User: The target is a winged helix DNA-binding protein from Actinomycetota.

Target sequence: MAAEPNIGVLLFIAYRSLENHVFAELAAAGHDDITQAQAKLLQRVDEDGSRLSDLAESAQVTKQTAGYLVDQLEKAGYVERTIDPADARARLVRLTAQARALRPVGDAAVAEVEARWTAHLGKRRMDQLHDILTRLREITDPYLDR

Starting minibinder: SEDEEYEKREKELMKVMTKRVKEFIKKGDFSAEKVKELFKALIDIAKEMGFDLEDPRMKAFMEVFFDEVREDVLYYYLLKKYSN

Here is the predicted structure of the unmutated complex.
């Protein structure tokens, strides 16, 4: 009989299961031309665009690696580089319409997972899970009071 | 163009490596020795397909791909460990 998994293992398994489902749904919807790493980077691009250095920092990769990922996404049609309106010498990485179309697919995939977890746990326990995670976020999210 | 040829070769590399990772996960032996053998095999695949591992494009590719493999291996290891 295996030892009980600690809270970190439980959270990792649950989140990874969700993440895998979302990526599978993106592929099934016709977005099978990007990798999971590329999809994760897309999630970090601000609505108004992001500088490459900021993407590298948020993704915890070198600027060179972020550039590699952005180049691939650009060639696949998911991002474009535009002039920063606040600084004409700078460029922003911006989502294209093709990339923006990923959001409703991803949102639907998350909703499907939440429905499955609710069917397994019951509505009361699923609501409690949401509340617990929301309260825990008060000490885990460094950006909460933005 | 040369960039398009490189990207085509890189996509094929990813397919070959991904297949190897899936086979590894399916076998279910996640010992440290076997995990080390997996990563060595992935490096060997890149070399055998003619990629220069000192090329900055290849270093970026390997950094990203190996991070994803490490997370997948950890995930399936934990699933196996706590299922039986």
């Amino acid at each position: 009989m295996a030892a009980e998994p600690n809270i970190g293992v439980l959270l990792f398994i649950a989140y990874r299961s969700l993440e895998n489902h979302v990526f599978a749904e993106l592929a099934a919807a016709g977005h099978d031309d990007i990798t999971q790493a590329q999809a994760k980077l897309l999630q970090r691009v601000d609505e108004d665009g992001s500088r490459l250095s900021d993407l590298a920092e948020s993704a915890q990769v070198t600027k060179q690696t972020a550039g590699y990922l952005v180049d691939q996404l650009e060639k696949a049609g998911y991002v474009e580089r535009t002039i920063d309106p606040a600084d004409a010498r700078a460029r922003l990485v911006r989502l294209t319409a093709q990339a923006r179309a990923l959001r409703p697919v991803g949102d639907a995939a998350v909703a499907e997972v939440e429905a499955r977890w609710t069917a397994h746990l019951g509505k009361r326990r699923m609501d409690q899970l949401h509340d617990i995670l929301t309260r825990l976020r008060e000490i885990t999210d460094p950006y909460l009071d933005r | 163009s040369e960039d398009e040829e490189y990207e085509k070769r890189e996509k094929e590399l990813m397919k070959v490596m991904t297949k190897r990772v899936k086979e590894f996960i399916k076998k279910g032996d996640f010992s440290a020795e076997k995990v080390k053998e997996l990563f060595k095999a992935l490096i060997d695949i890149a070399k055998e397909m003619g990629f220069d591992l000192e090329d900055p494009r290849m270093k970026a590719f390997m950094e990203v791909f190996f991070d994803e493999v490490r997370e997948d291996v950890l995930y399936y290891y934990l699933l196996k460990k706590y299922s039986n």

All structures and binding effects here are computed, not measured, and may be mistaken.

Assess whether the binder replacements M14→Q + Y75→T damage predicted binding.

Advisor: They do; predicted binding suffers greatly. In the starting design, M14 in helix 1 rests on target T35, and Y75 in helix 3 covers target F12, I13 and R16. The variant cannot be placed reliably on the target. Losing the aromatic ring is a plausible cause, though neither replacement is tested alone.

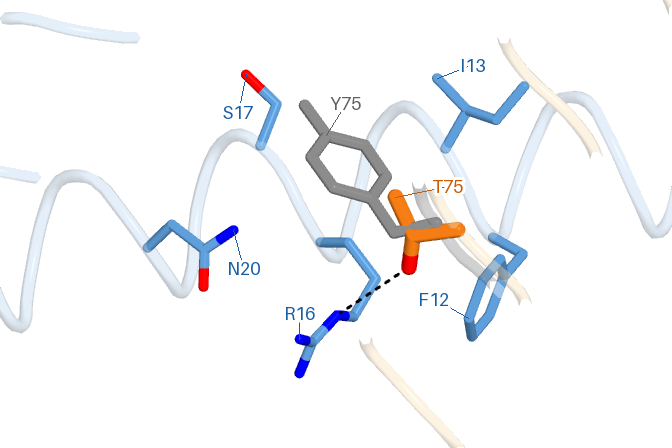
Binder Y75→T near target F12, I13 and R16, with the old side chain gray, the new one orange and target residues blue. Here and below, any dashes link polar atoms that lie close in one sampled model; the text follows the consensus of the predictions, so the two can differ.

User: With M14→Y + K81→L, does the binder become less sticky toward the target?

Advisor: No, it is predicted to be about equally sticky. Binder Y14 meets target T35 as methionine does, while L81 in helix 3 firms up a faint contact with target A2. The starting design remains the parent sequence.

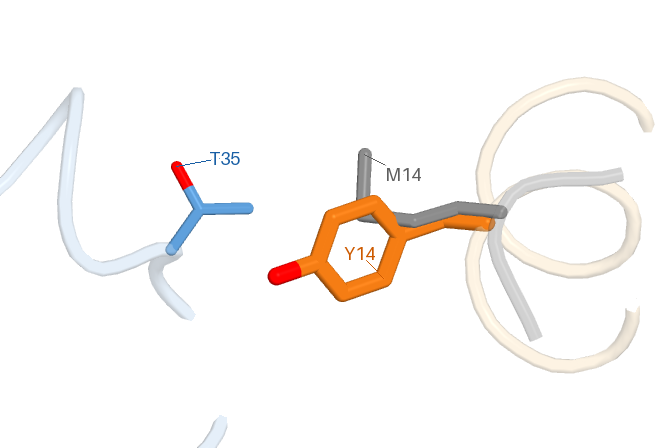
Binder M14→Y beside target T35.

User: Pick the word for binding with D55→A + E71→S: stronger or weaker?

Advisor: Much stronger, as predicted, so this becomes the parent sequence. Binder E71 in helix 3 forms salt bridges with target R16 and K40 but sits near the negative target E19. S71 instead hydrogen-bonds to R16, including through backbone. A small, neutral, polar residue may relieve repulsion while holding that arginine. Binder D3 also gains a salt bridge to target K75, and binder R57 settles against target Y68. Binder loop position 55 makes no lasting contact but could contribute.

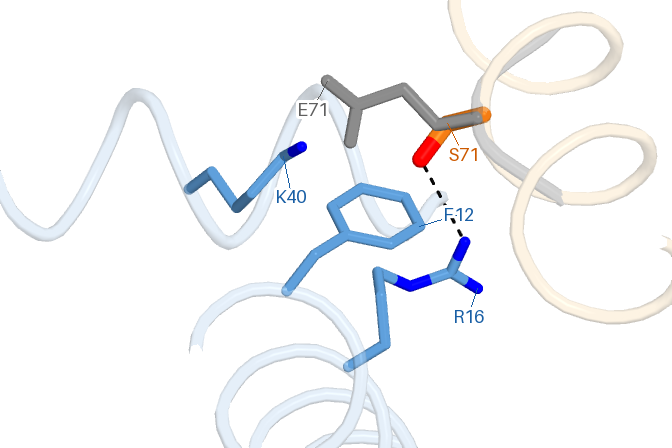
Binder E71→S among target F12, R16 and K40.

User: Assess whether D3→E + V69→A damages binding.

Advisor: It doesn't; predicted binding is stable, and the parent sequence stays. Either acid at binder position 3, in helix 1, pairs with target K75. Position 69 in helix 3 has no steady partner on the target, before or after.

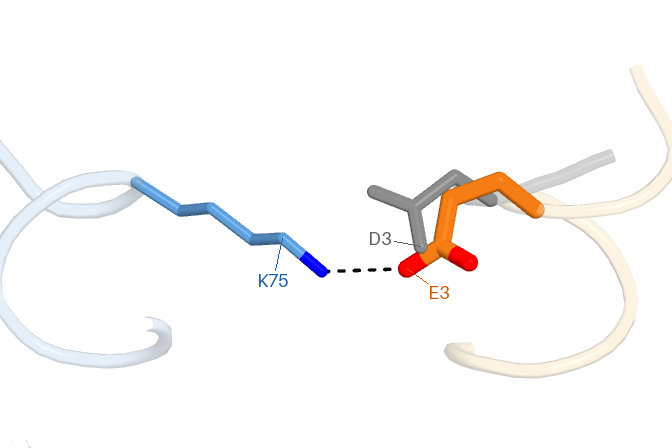
Binder D3→E beside target K75.

User: Does D3→E + E10→Q make the binder less sticky?

Advisor: Yes, less sticky in the prediction. Binder Q10 in helix 1 keeps the hydrogen bond to target Y68, but both it and binder R57 stop packing against that ring. Since D3→E appears tolerated in the previous variant, E10→Q is the likelier cause.

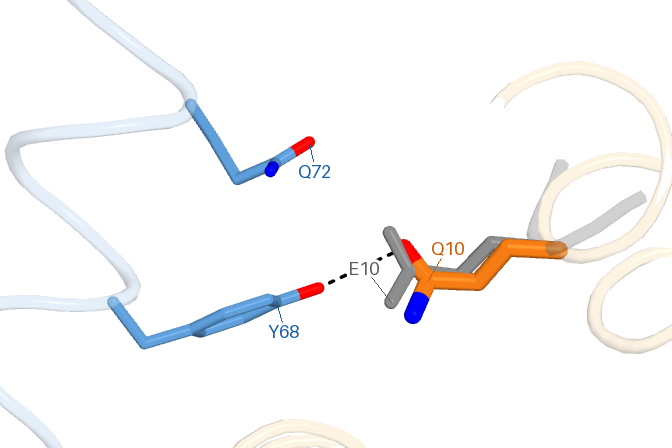
Binder E10→Q with target Y68 and Q72.

User: Is binding stronger or weaker with E10→F + P56→D + R57→I + L74→W?

Advisor: Much weaker, by prediction. Binder positions 10 and 57 still meet target Y68, 56 still grazes target Q64, and 74 still lies on target F12. Elsewhere, the binder loses D3's salt bridge, S71's backbone hydrogen bond and L79's contact with target I13, suggesting that the new side chains shift its fit.

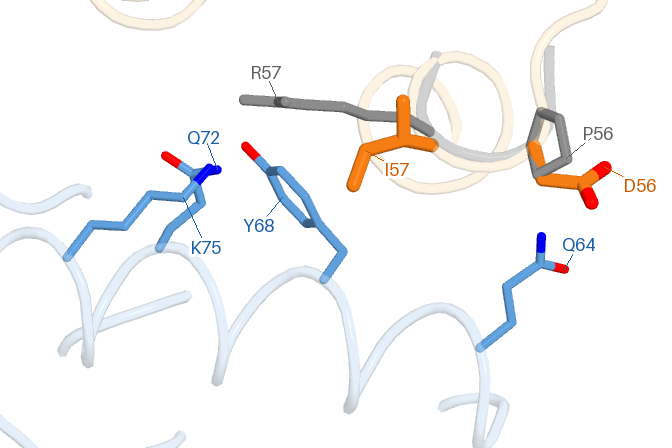
Binder R57→I + P56→D near target Q64, Y68 and K75.

User: Assess whether A60→Y + S71→Y + Y75→Q + L79→I damages binding.

Advisor: It does; computed binding suffers severely. In the parent sequence, these helix 3 residues engage target Y68, R16, F12 and I13. The variant has no dependable bound arrangement, so crowding at the two small positions and loss of the Y75 ring are only possible explanations.

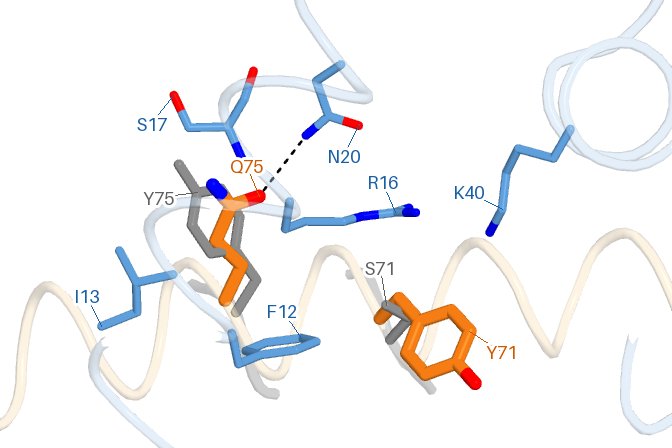
Binder Y75→Q + S71→Y near target F12, I13, R16 and K40.

User: With D3→V + Y75→Q, is the binder less sticky?

Advisor: Yes, it is predicted to be far less sticky, again without a reliable placement. Valine cannot form a salt bridge with target K75, and glutamine offers no ring to target F12 and I13. Every variant replacing binder Y75 shares this result, which implicates that tyrosine without isolating it.

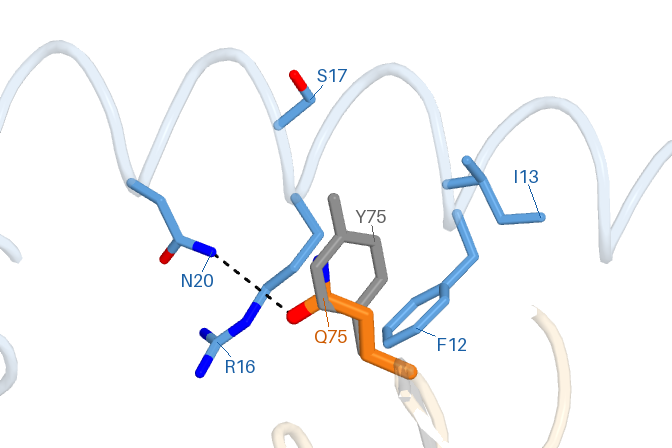
Binder Y75→Q facing target F12, I13 and R16.

User: Pick the word for E10→I + F61→Y: stronger or weaker?

Advisor: Weaker, as modelled. Binder E10 and F61, from helices 1 and 3, both contact target Y68. I10 has no persistent contact, and Y61 lies against target Q72 instead. Binder E7 also loses its salt bridge to target K75. Reduced coverage of Y68 may explain the decline.

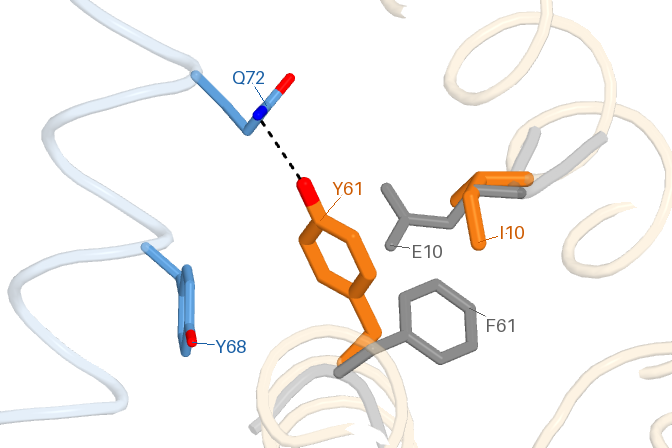
Binder F61→Y + E10→I with target Y68 and Q72.

User: Assess whether A32→K + R70→E damages binding.

Advisor: It does; predicted binding suffers. Neither binder position, 32 in helix 2 or 70 in helix 3, steadily touches the target before or after, so the contacts don't explain this.

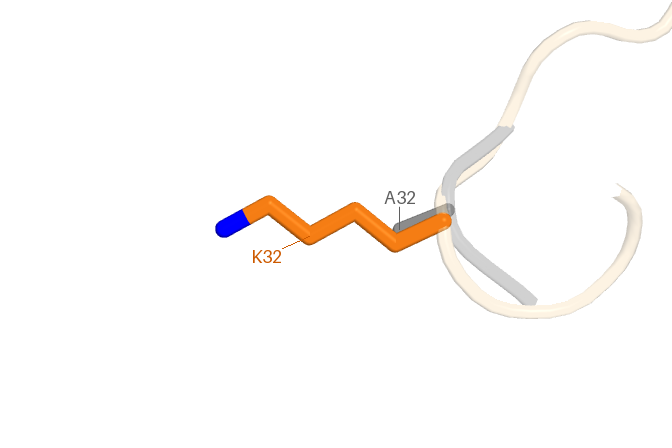
Binder A32→K, with no target residue close enough to draw.

User: Does the binder become less sticky with F61→A + E63→R + L78→V + Y82→L?

Advisor: Yes, far less sticky in the prediction. Binder Y82, late in helix 3, spreads across target A2, A3, E4, P5 and V9, whereas leucine reaches only P5. Binder V78 trades target V9 and F12 for I13, and binder R63 lacks glutamate's hydrogen bond to target T65. Binder A61 still touches target Y68. Several losses probably add up.

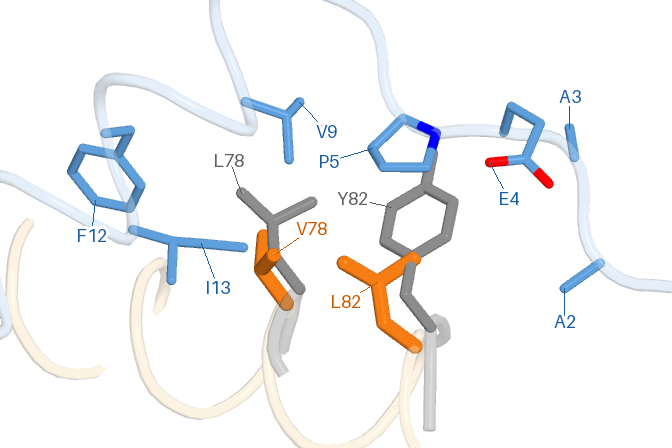
Binder Y82→L + L78→V near target P5, V9, F12 and I13.

User: Stronger or weaker with M14→I + M17→L + S71→G + S83→F?

Advisor: Much weaker, as computed. Binder G71 loses serine's hydrogen bonds to target R16, and glycine may also loosen helix 3. In helix 1, I14 only brushes target T35, and position 17 still lacks a steady contact. Binder F83, in the terminal loop, newly meets target P5 and I13, evidently without compensating.

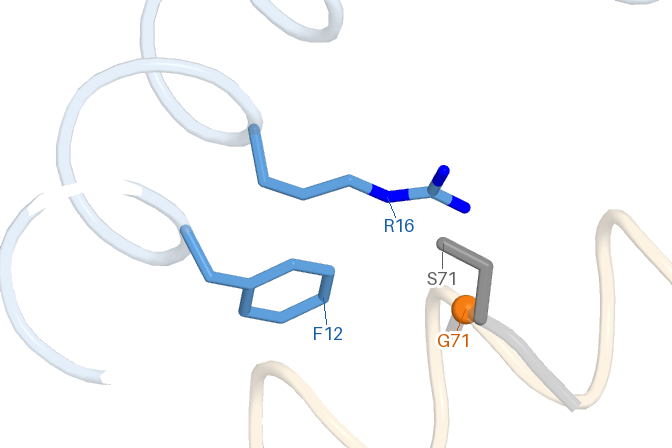
Binder S71→G beside target F12 and R16.

User: Assess whether E7→D + Y82→M damages binding.

Advisor: It does; modelled binding suffers. Binder D7 in helix 1 preserves the salt bridge to target K75, but binder M82 retains only target P5 from tyrosine's wide footprint. As with leucine, a nonaromatic side chain seems to cover this stretch poorly.

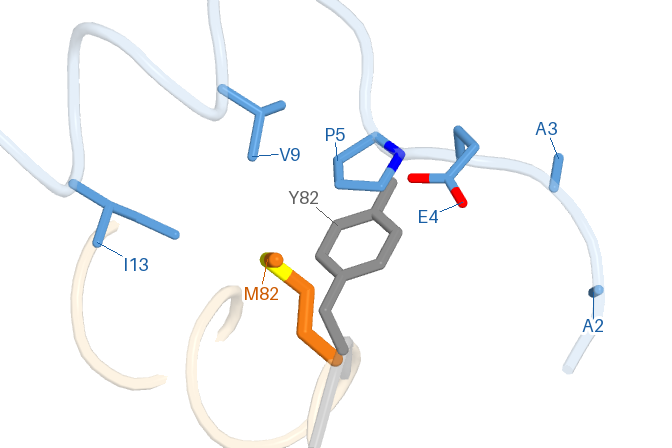
Binder Y82→M near target A2, A3, E4, P5 and V9.

User: With E7→L + S71→V, does the binder become less sticky?

Advisor: Yes, it is expected to be less sticky. Binder L7 cannot form a salt bridge with target K75, and binder V71 presses against target F12 and R16 without serine's hydrogen bonds. Binder E10 also shifts its hydrogen bond from target Y68 to Q72. Nonpolar side chains may be poor partners for these charged target residues.

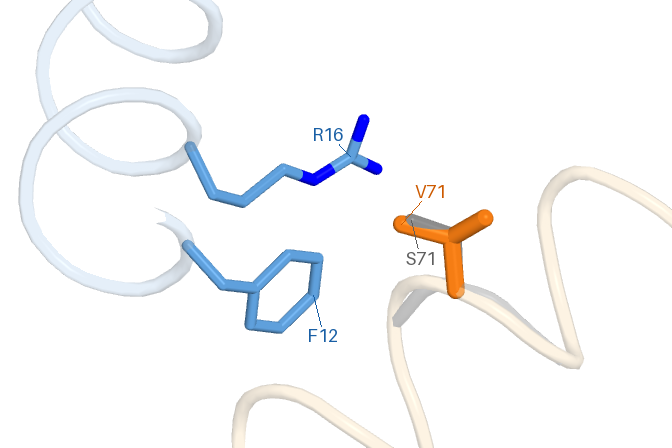
Binder S71→V with target F12 and R16.

User: Pick the word for D3→E + K59→Q + V69→A + N84→Q: stronger or weaker?

Advisor: Stronger, by prediction, and this becomes the parent sequence. Binder E3 keeps the salt bridge to target K75, Q59 in helix 3 newly grazes target Q64, and A69 and the terminal Q84 make no lasting contact. Binder M14 leaves target T35. Because D3→E + V69→A alone changes little, the other replacements probably matter, though the contacts offer no clear reason.

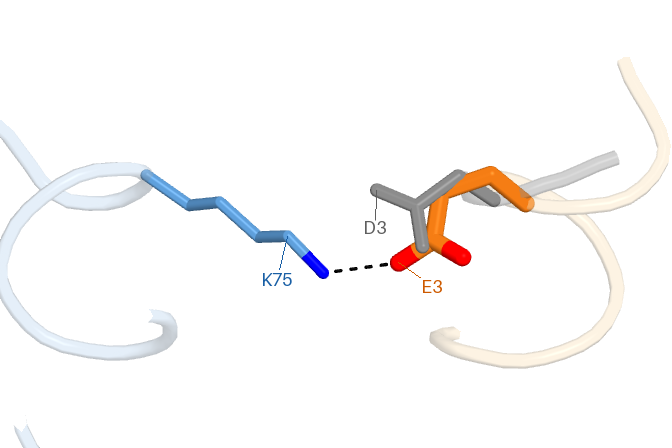
Binder D3→E next to target K75.

User: Assess whether R57→W + F61→V + E68→R + L74→M damages binding.

Advisor: It does; predicted binding falls sharply. Binder E68 in helix 3 rests on target A37 and pairs with target K40. Arginine gives up both, hydrogen-bonds to target Q36 and brings positive charge near target R16. That reversal is a likely cost, although binder W57 and E10 also pack less against target Y68. Binder V61 and M74 keep their partners.

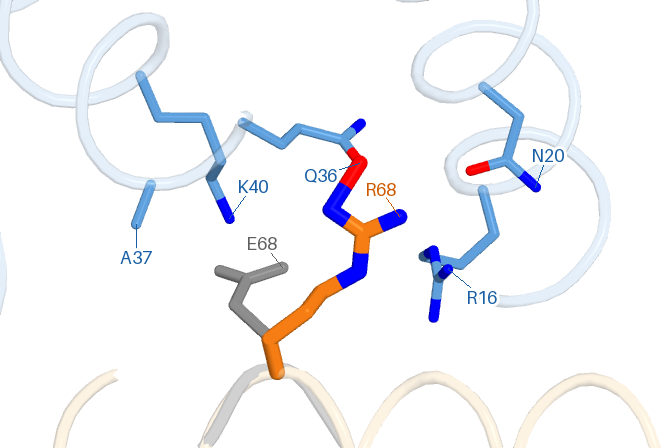
Binder E68→R among target R16, Q36, A37 and K40.

User: Is the binder less sticky with D72→Y + Q84→I?

Advisor: Yes, far less sticky, as modelled. Binder D72 in helix 3 forms a salt bridge with target R16, which tyrosine only skims, and binder S71's backbone hydrogen bond disappears too. Binder I84 hardly reaches target I13, while binder L79 loses it. The weakened network around R16 is the likeliest explanation.

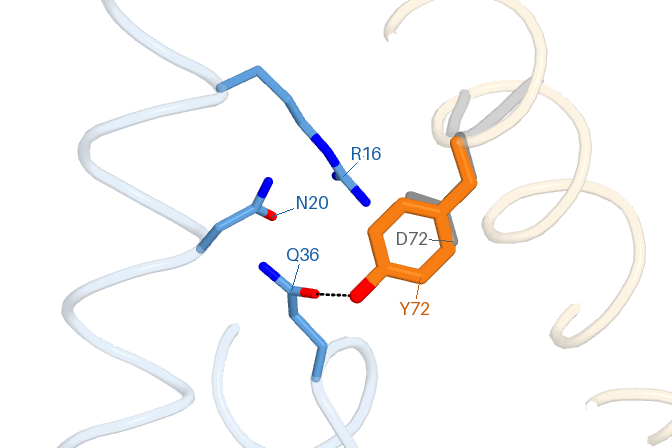
Binder D72→Y near target R16, N20 and Q36.

User: Is binding stronger or weaker with P56→Y + L79→W?

Advisor: Much weaker, according to the prediction. Binder P56, at the start of helix 3, touches target Q64 and makes a backbone hydrogen bond to it; tyrosine keeps only the packing. Binder W79 meets target I13 as leucine does. These modest differences don't fully explain so large a drop.

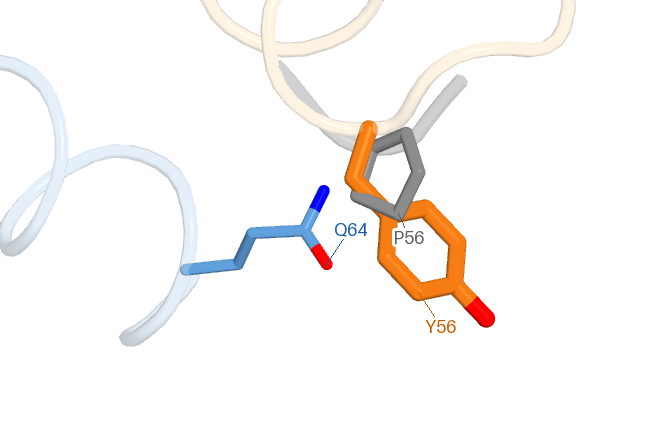
Binder P56→Y beside target Q64.

User: Assess whether F61→P + L79→F damages binding.

Advisor: It does; computed binding suffers greatly. Binder P61 still touches target Y68, but binder E10 and R57 no longer pack there. Binder F79 loses target I13, and binder E3 loses its salt bridge. Proline lacks the backbone amide hydrogen that a helix relies on, so it may distort helix 3.

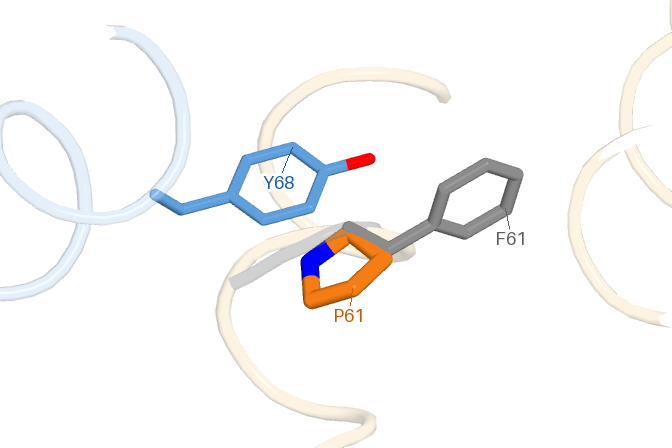
Binder F61→P beside target Y68.

User: Which design is best overall, and what does this target want from a binder?

Advisor: The best carries D55→A + E71→S and then D3→E + K59→Q + V69→A + N84→Q. It is predicted to bind far better than the start, with a confidently modelled interface.

Final sequence: SEEEEYEKREKELMKVMTKRVKEFIKKGDFSAEKVKELFKALIDIAKEMGFDLEAPRMQAFMEVFFDEARSDVLYYYLLKKYSQ

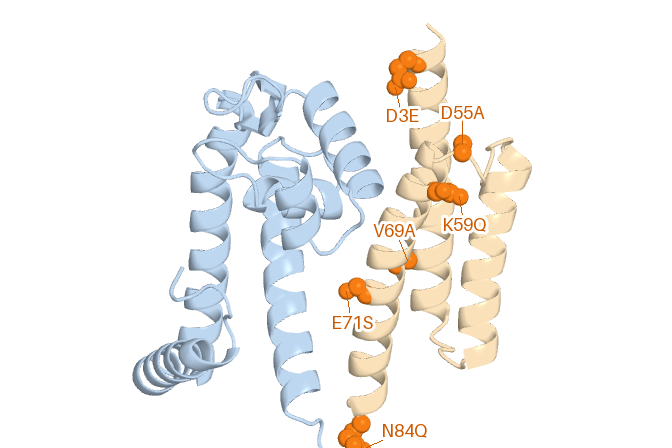
The final complex, with the target pale blue, the binder pale orange and side chains that differ from the start as orange spheres.

The predictions favor an interface carried mainly by binder helix 3. Its nonpolar L74, L78 and L79 join the Y75 ring over target V9, F12 and I13, while the broad ring of binder Y82 covers the target's N-terminal stretch. Binder E10, R57, A60 and F61 surround target Y68, and binder P56, E63 and V64 meet target Q64, T65 and L69, respectively.

They also favor acids opposite the target's positive charges: binder E3 and E7 for target K75, binder E68 for target K40, and binder D72 for target R16. At binder position 71, small, hydrogen-bonding serine fares best of the residues tried.

Since replacements come in groups, these preferences are inferences. The predictions argue against removing the rings at binder positions 75 and 82, neutralizing or reversing the interface acids, adding bulk at 56 or 79, and putting proline or glycine in the middle of helix 3.